Mutating an antibody Fv against a MIP18 family-like domain

The target was a MIP18 family-like domain-containing protein from Rhodospirillales: MITEDEIREALRQVIDPDVGVNIVDLGLVESIRVAPEGIYVDLIMTTPACPQSAYLADQSERVAREAAKDELPVSVEVLDSPFWEPSRMSASAKAIMGWPG

The starting binder was an antibody Fv: VH: QVQLVQSGAEVKKPGASVKVSCKASGYTSIHFRTNWMRQAPGQGLEWMGWINIDDGATTYADKFQGRVTFTLDTSISTAYMELSRLRSDDTAVYYCARTITKLPLLPSIKWGQGTLVTVSS VL: DVVMTQSPLSLPVTLGQPASISCRSSQSVLYSNGFSLLHWYLQKPGQSPQLLIYLVSKRFWGVPDRFSGSGSGTDFTLKISRVEAEDVGVYYCMQNLQGLYTFGQGTKLEIK

Co-folded model of the target and the binder:
Amino acid sequence: MITEDEIREALRQVIDPDVGVNIVDLGLVESIRVAPEGIYVDLIMTTPACPQSAYLADQSERVAREAAKDELPVSVEVLDSPFWEPSRMSASAKAIMGWPG
Amino acid sequence: QVQLVQSGAEVKKPGASVKVSCKASGYTSIHFRTNWMRQAPGQGLEWMGWINIDDGATTYADKFQGRVTFTLDTSISTAYMELSRLRSDDTAVYYCARTITKLPLLPSIKWGQGTLVTVSS
Amino acid sequence: DVVMTQSPLSLPVTLGQPASISCRSSQSVLYSNGFSLLHWYLQKPGQSPQLLIYLVSKRFWGVPDRFSGSGSGTDFTLKISRVEAEDVGVYYCMQNLQGLYTFGQGTKLEIK
């Protein structure tokens, strides 16, 4: 069975087109759950009512399904909370934003 | 390490124009907006406007509308600010600073070192 | 246009004593997600401004915990619990709602 870590690693392929950083490093992945019946991914957006949310959810579903070799259904939800904030970014994403190393 | 490096100090006569450059280095592929500010001697910071690196769209603060022009040379990662019809009260240090337009919660973090423009007869 | 008003404009302080700076906006700086887009910069003598506090109360990287920000609505405060010699400079509040920057007049902090 595919692991949560394997799904998270695959999600690094999904790039936020407005920011140019993958959704894992940007801090958009709130949770991942791998269960016998399916894979569940919760996302948050950098802004409320983000026009890219459907695109990001669709790409996340595709990537997760491919990583699981189409053996499990994938459900991706875009949550209204918690609100995204800069502290959710990885060190590499922060460096791109000009934060000291 | 990300940096914004501005062009050197300038001395101009009233009525002339000045063009200040702001070159970015150490940044990767991100959509930026370059803000321009100035600070007259002993005075506070004053925002002049911004230019989007993506599409070249500009906004100018009302005080500078018609006298300031922002331009880009993306091939060398450089933004320019040109101020025309200079007068003595345009003497100031001019700063550039960047923001990411799609992350509105982040204000400008890195500022250029500043460029002193002196306007004297 | 949003007008940012700081007080005091000049702030002489004895080393080790607290300092407080007020910033008032002419209208709300509240963003749709519930954060107020109010930030504080410190400009030390001879330097470019550096980010100190963002989103009212969040300390930027490397900022000592003696600095704190608070406020809501249109009234905001920066506090320094114990002023040190390195804190000398001009403090600016700034709002960036709608991507348009407005700075307060600045507060010059000096050691007396």

Binder residues are marked HC (heavy chain) or LC (light chain), unmarked residues belong to the target, and numbering is sequential along each chain. All structures and effects of mutation came from computation rather than experiment.

The site was largely hydrophobic. It comprised the loops P17 to V21 and T46 to P48, the stretch around W84, and the tail from I96 onward. In the starting design, CDR-H3 covered the middle, with HC L103 against V19, T46, W84 and M97. CDR-H1 met P17, D18, I96 and M97, while the light chain covered P48, F83, P86, W99 and P100 and made a salt bridge from LC K58 to E85. Each mutant was built on the best design so far, the incumbent, and compared with it.

The first mutant, HC I100V + HC L106M + LC Y54H + LC F60M, was predicted to be better than the start and became the incumbent. HC L106 had touched P86 and W99, whereas the longer, flexible methionine also reached W84, M89 and M97. The other three positions kept their partners. In CDR-H1, HC S29 and HC H31 gained hydrogen bonds to the backbone of G20 and V19, respectively, and HC F32 met M97. Fuller packing by HC M106 was a plausible cause, but the four mutations were not separated.

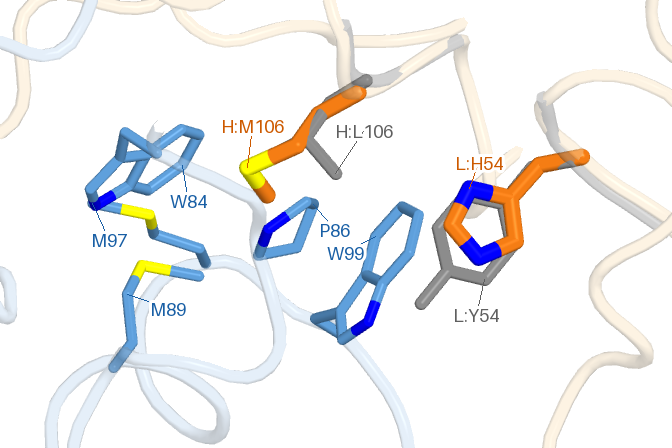
HC L106M and LC Y54H are shown with W84, P86, M89, M97 and W99, with old side chains gray, new ones orange and target residues blue. The close-ups each come from a single predicted structure, whose polar contacts are dashed; the description keeps to bonds found in a majority of the models.

Predicted affinity after LC F35L stood about level with that of the incumbent, which was retained. This CDR-L1 phenylalanine had only grazed F83 and W84, and leucine made no lasting contact. LC N33 also lost its contact with P48. Apparently the ring contributed little in this design.

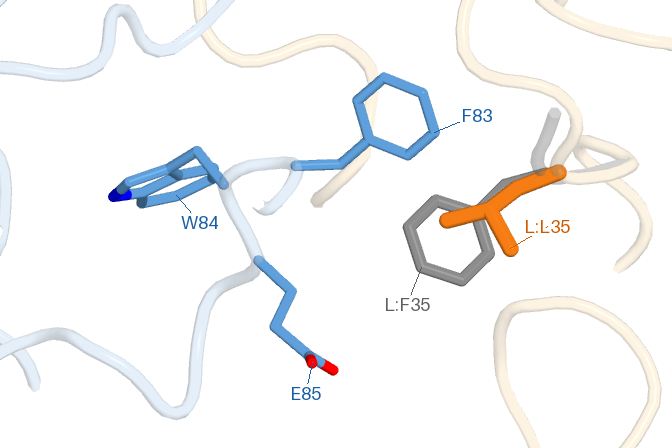
LC F35L is shown beside F83, W84 and E85.

Against the target, HC V100M + HC P107W + LC N33M + LC M60Y was predicted to perform far worse than the incumbent. HC V100 had rested on M97, HC P107 on W99, LC N33 on P48 and F83, and LC M60 on W99 and P100. The mutant could not be placed reliably, so its contacts were unknown. Every replacement was larger, which suggested crowding, particularly around W99.

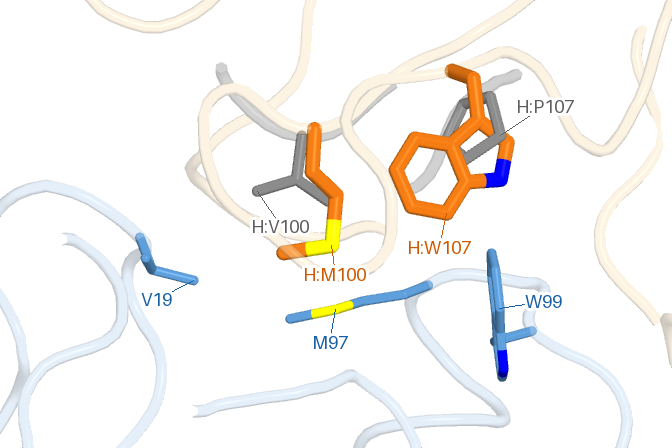
HC V100M and HC P107W are laid onto the earlier design's pose, near V19, M97 and W99.

For HC F32Y + LC F35Y + LC H54Y + LC M60F, the computed binding outlook was negative, and no dependable complex emerged. Two mutations added hydroxyls to rings lying near M97 or near F83 and W84. The other two restored the starting aromatics beside P86, W99 and P100. Either burying a polar group or returning bulk to the W99 region might have been costly.

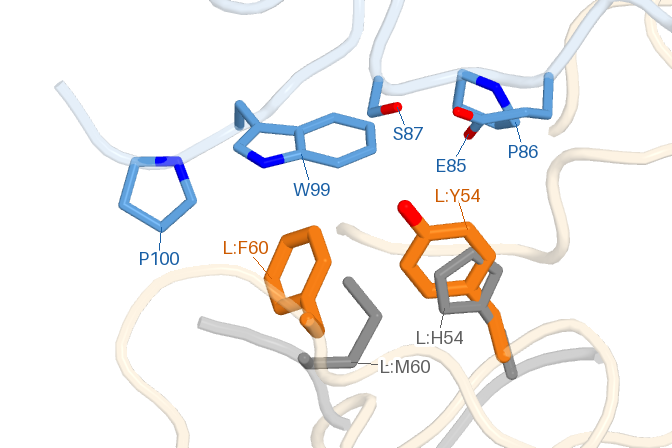
LC H54Y and LC M60F are shown with E85, P86, S87, W99 and P100.

The HC L105P mutant was predicted to engage the target less strongly than the incumbent did. The leucine, in CDR-H3, had lain against W84, and with proline the binding geometry became uncertain. Proline offers less reach and restricts the backbone, so it may have both removed a contact and distorted the loop.

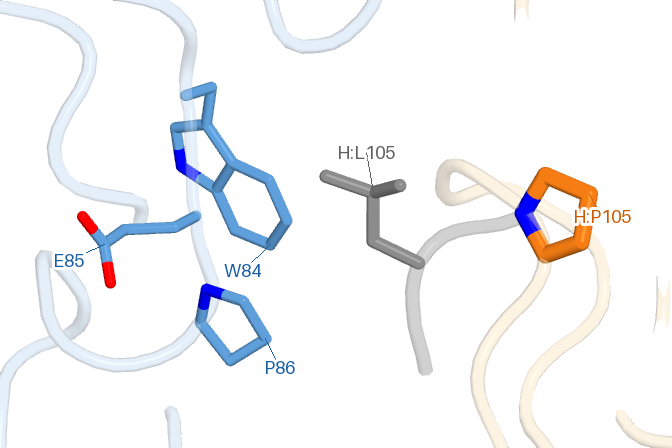
HC L105P is shown next to W84, E85 and P86.

Compared with the incumbent, HC L105D + LC Y31L was computed to be far worse. HC L105 had covered W84 and LC Y31 had covered T47 and P48, but the new contacts could not be established. A carboxylate is expensive to desolvate against a hydrophobic surface and might also have been repelled by E85, although losing the tyrosine could have mattered too.

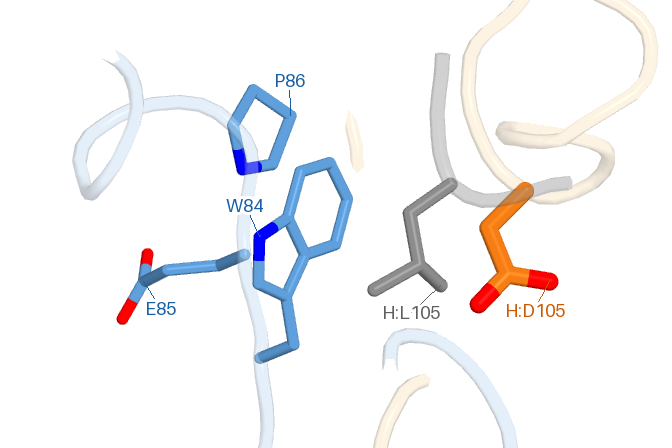
HC L105D is laid onto the earlier design's pose, beside W84, E85 and P86.

Expected affinity after HC M106L + LC M60F fell below that of the incumbent. Both mutations restored starting residues, replacing methionines that shared W99 as a partner, and the model settled on no trustworthy arrangement. At least one methionine therefore seemed useful, perhaps because an unbranched chain adapts readily around a tryptophan ring.

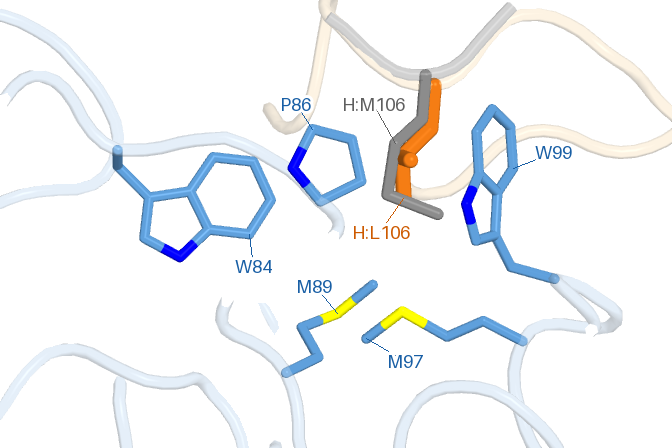
HC M106L is shown among W84, P86, M89, M97 and W99.

HC I30V + LC S32I performed better than the incumbent in the prediction and replaced it. In CDR-H1, the smaller valine kept I96 but gave up V21 and M97. In CDR-L1, isoleucine settled against P48, which serine had only brushed. HC L105 gained E85 and P86, LC F35 gained E85, and LC N33 lost P48. A nonpolar partner should suit the ring of P48, and the trimmed CDR-H1 may have let the Fv sit differently, but neither mutation was tested alone.

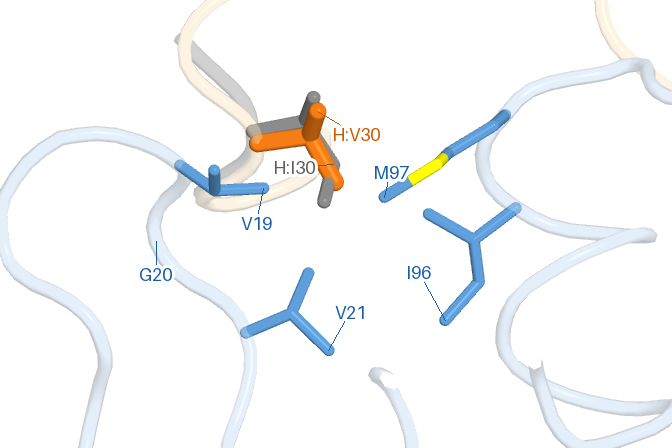
HC I30V is shown with V19, G20, V21, I96 and M97.

The modelled outlook for HC T28R + HC V30P was less favorable than for the incumbent. HC V30 had contacted I96 and HC T28 had skimmed it, whereas neither replacement held on to the target. LC N33 regained P48, but HC L105 lost E85, and the hydrogen bonds from HC S29 to G20 and from HC H31 to V19 disappeared. Proline, placed between those two binder residues, may have bent CDR-H1 out of register.

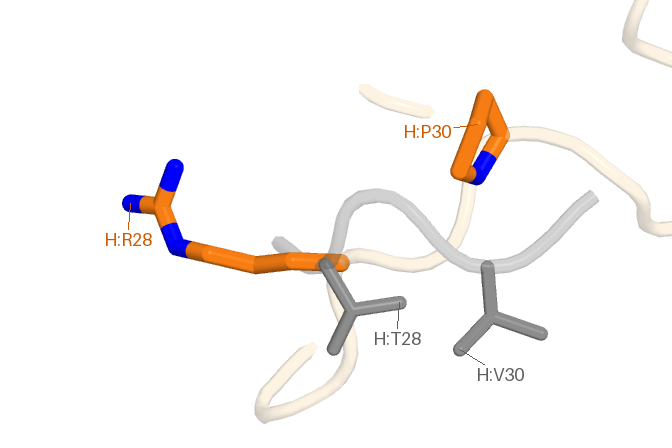
HC V30P and HC T28R are shown with the old binder laid onto the new pose.

The HC P104S mutant was expected to engage the target far less strongly than the incumbent did. The proline had sat against T47, and the serine mutant had no well-defined binding mode. So large a penalty for a modest contact suggested that the ring also held CDR-H3 in shape, presenting HC L103 and HC L105 to W84.

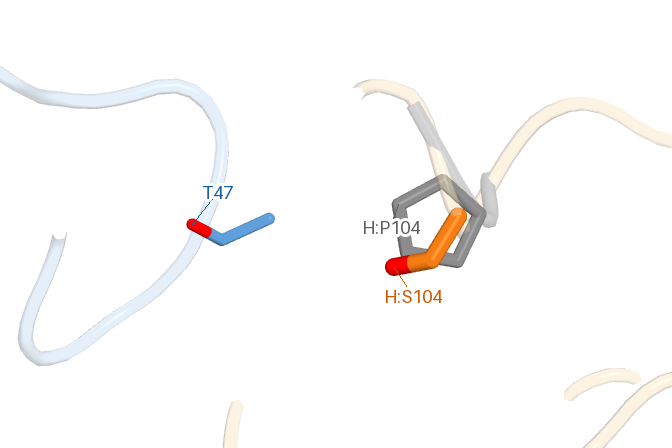
HC P104S is shown beside T47.

Set against the incumbent, HC T101Y was computed to be roughly equivalent and was not carried forward. Threonine had made only glancing contact with D18 and V19, and tyrosine found no stable partner, while LC F35 lost E85. This CDR-H3 side chain probably pointed away from the interface, leaving room for a ring but little for it to do.

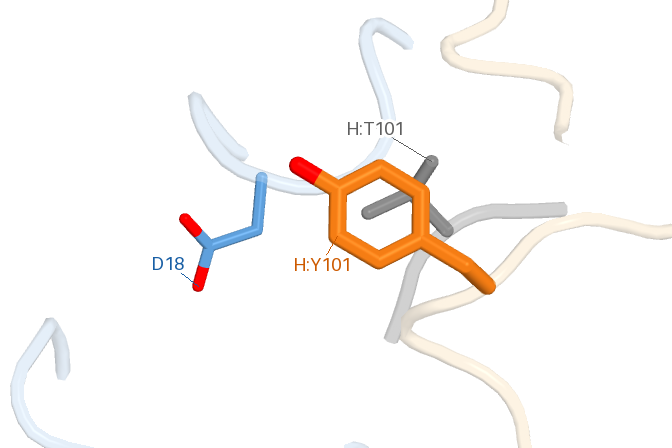
HC T101Y is shown near D18.

Predicted affinity after HC T28A + HC L103I + HC L105F + LC N33D stood far below that of the incumbent. HC T28 had been peripheral, but HC L103 had bridged V19, T46, W84 and M97, HC L105 had lain along W84 to P86, and LC N33 had touched F83. Without a credible structure, the cause remained open. Reshaping the two leucines could have spoiled the central fit, and aspartate brought a charge close to an aromatic ring.

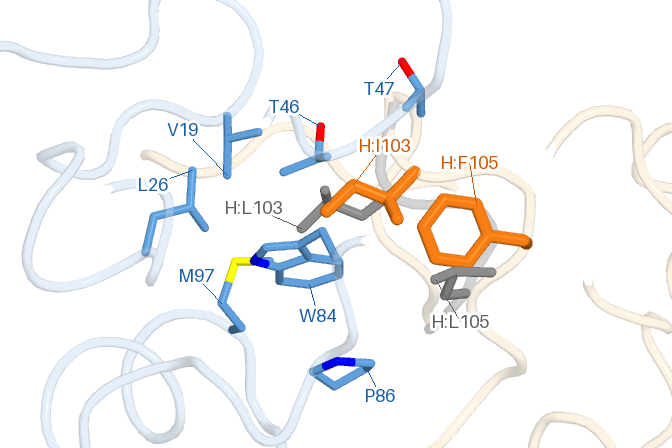
HC L103I and HC L105F are shown with V19, L26, T46, T47, W84, P86 and M97.

Against the target, LC F35N + LC K58N was predicted to perform far worse than the incumbent. Both original residues had engaged E85, the phenylalanine by packing and the CDR-L2 lysine through a salt bridge. The placement of the mutant was doubtful, but a short, neutral asparagine could hardly fill either role. The earlier tolerance of LC F35L hinted that the lysine mattered more, though that test preceded the ring's contact with E85.

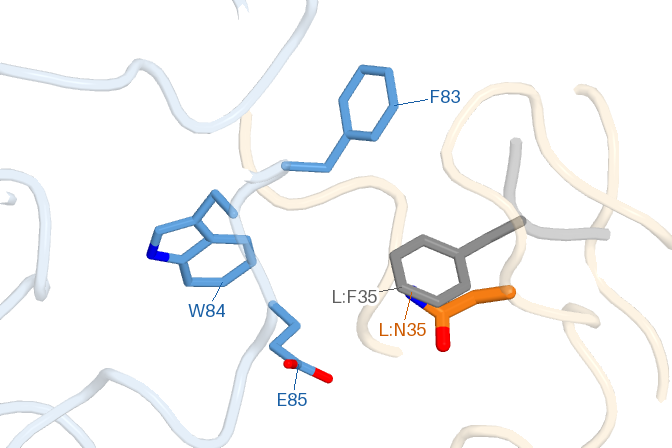
LC F35N is shown with F83, W84 and E85.

For HC I109M + LC M60F, the computed binding outlook was strongly negative. HC I109, late in CDR-H3, and LC M60, in CDR-L2, had both pressed against W99 and P100. No reliable contacts could be assigned to their replacements. A longer chain and a rigid ring converging on the same spot may have left too little room for the target's tail.

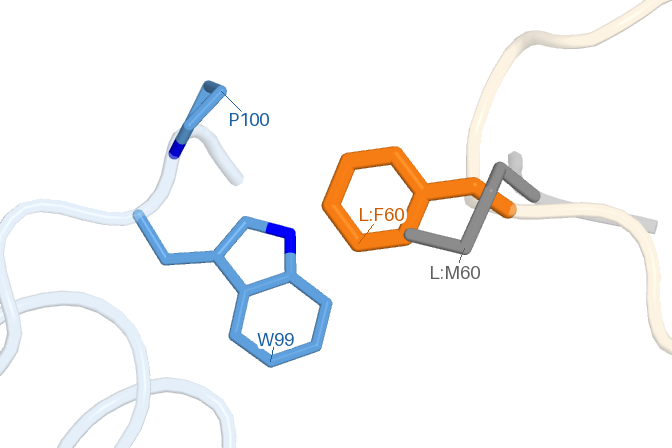
LC M60F is shown beside W99 and P100.

In the model, HC V30T + HC M106L engaged the target less strongly than the incumbent did. Leucine kept P86, M89, M97 and W99 but no longer reached W84. Threonine, shaped like valine but polar, let go of I96, and CDR-H1 lost its hydrogen bonds to the backbone of D18, V19 and G20. New contacts from HC Y27 to I96 and from LC N33 to P48 evidently did not compensate. Either mutation could have caused the decline.

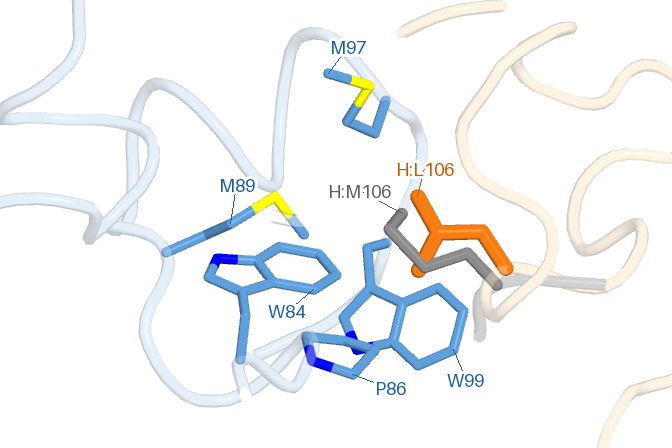
HC M106L is shown against W84, P86, M89, M97 and W99.

Relative to the incumbent, HC S29N + LC H54M + LC M60W + LC W61F was computed to be far worse. HC S29 had hydrogen-bonded to the backbone of G20, and the three light-chain residues had together lined W99, P100 and G101. The new complex was too uncertain to interpret, although the bulk of LC W60 was again consistent with crowding near W99.

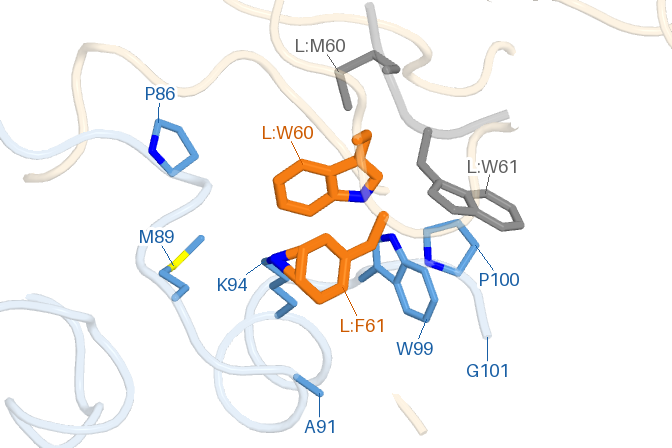
LC M60W and LC W61F are shown with target residues including K94, W99, P100 and G101.

Predicted affinity after HC I109A stood far above that of the incumbent, and this mutant took its place. Isoleucine had touched W99 and P100, whereas alanine touched only W99. Elsewhere, HC V2 gained I96, LC N33 regained P48 and HC L105 lost E85. These small shifts did not by themselves explain the size of the gain. Removing a branched side chain may have let the target's tail settle with less strain, which would also fit the poor result of the mutant carrying methionine here.

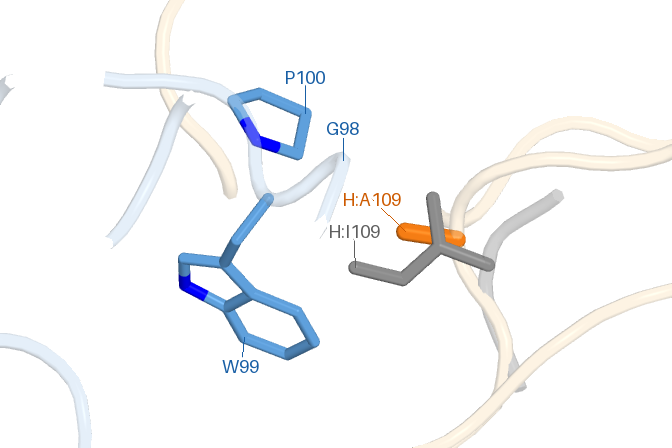
HC I109A is shown with G98, W99 and P100.

HC V100H + HC T101P was predicted to perform far worse against the target than the incumbent. HC V100 had contacted M97, HC T101 had lacked a consistent partner, and the mutant yielded no convincing complex. Histidine put a larger, polar ring in a hydrophobic position. Proline may also have disturbed the CDR-H3 backbone in a way that the tolerated tyrosine had not.

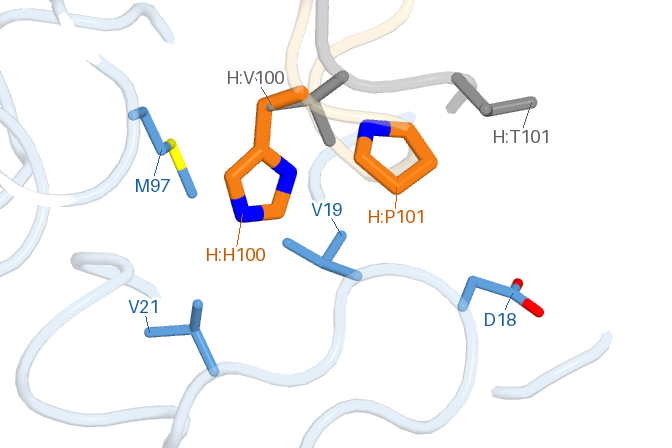
HC V100H and HC T101P are laid onto the earlier design's pose, near D18, V19, V21 and M97.

The best design overall carried HC I30V + HC I100V + HC L106M + HC I109A + LC S32I + LC Y54H + LC F60M. Its interface was modelled with confidence, and it was predicted to bind far better than the start.

Its sequence was: VH: QVQLVQSGAEVKKPGASVKVSCKASGYTSVHFRTNWMRQAPGQGLEWMGWINIDDGATTYADKFQGRVTFTLDTSISTAYMELSRLRSDDTAVYYCARTVTKLPLMPSAKWGQGTLVTVSS VL: DVVMTQSPLSLPVTLGQPASISCRSSQSVLYINGFSLLHWYLQKPGQSPQLLIHLVSKRMWGVPDRFSGSGSGTDFTLKISRVEAEDVGVYYCMQNLQGLYTFGQGTKLEIK

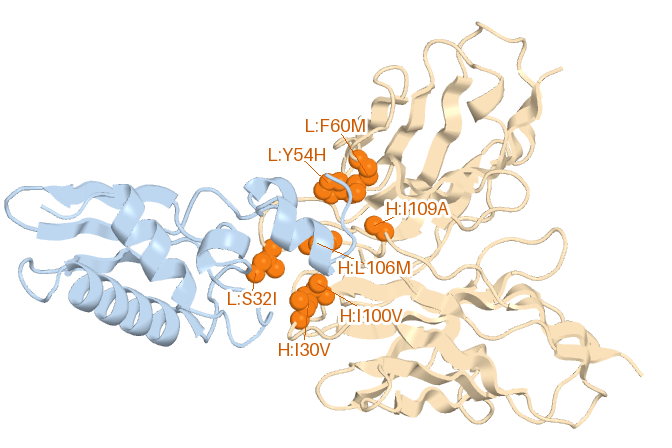
The whole final complex is shown with the target pale blue, the binder pale orange and the side chains that differ from the start as orange spheres.

Taken together, the predictions favored a hydrophobic CDR-H3 spread over W84, M97 and W99. Its preferred residues were leucine at HC 103 and HC 105, proline between them, a compact valine at HC 100 and a long, flexible methionine at HC 106. Around W99, the favored design used smaller or more pliable side chains, namely alanine at HC 109, histidine at LC 54 and methionine at LC 60. Only the alanine's benefit was isolated by a single mutation.

At the rim, the predictions favored aliphatic residues at HC 30 and LC 32, hydrogen bonds from HC S29 and HC H31 to the backbone of P17 to G20, and a positive charge at LC 58 opposite E85. They disfavored mutants that put new prolines in CDR-H1 or CDR-H3, removed HC P104, made hydrophobic contacts polar or charged, or added bulk around W99.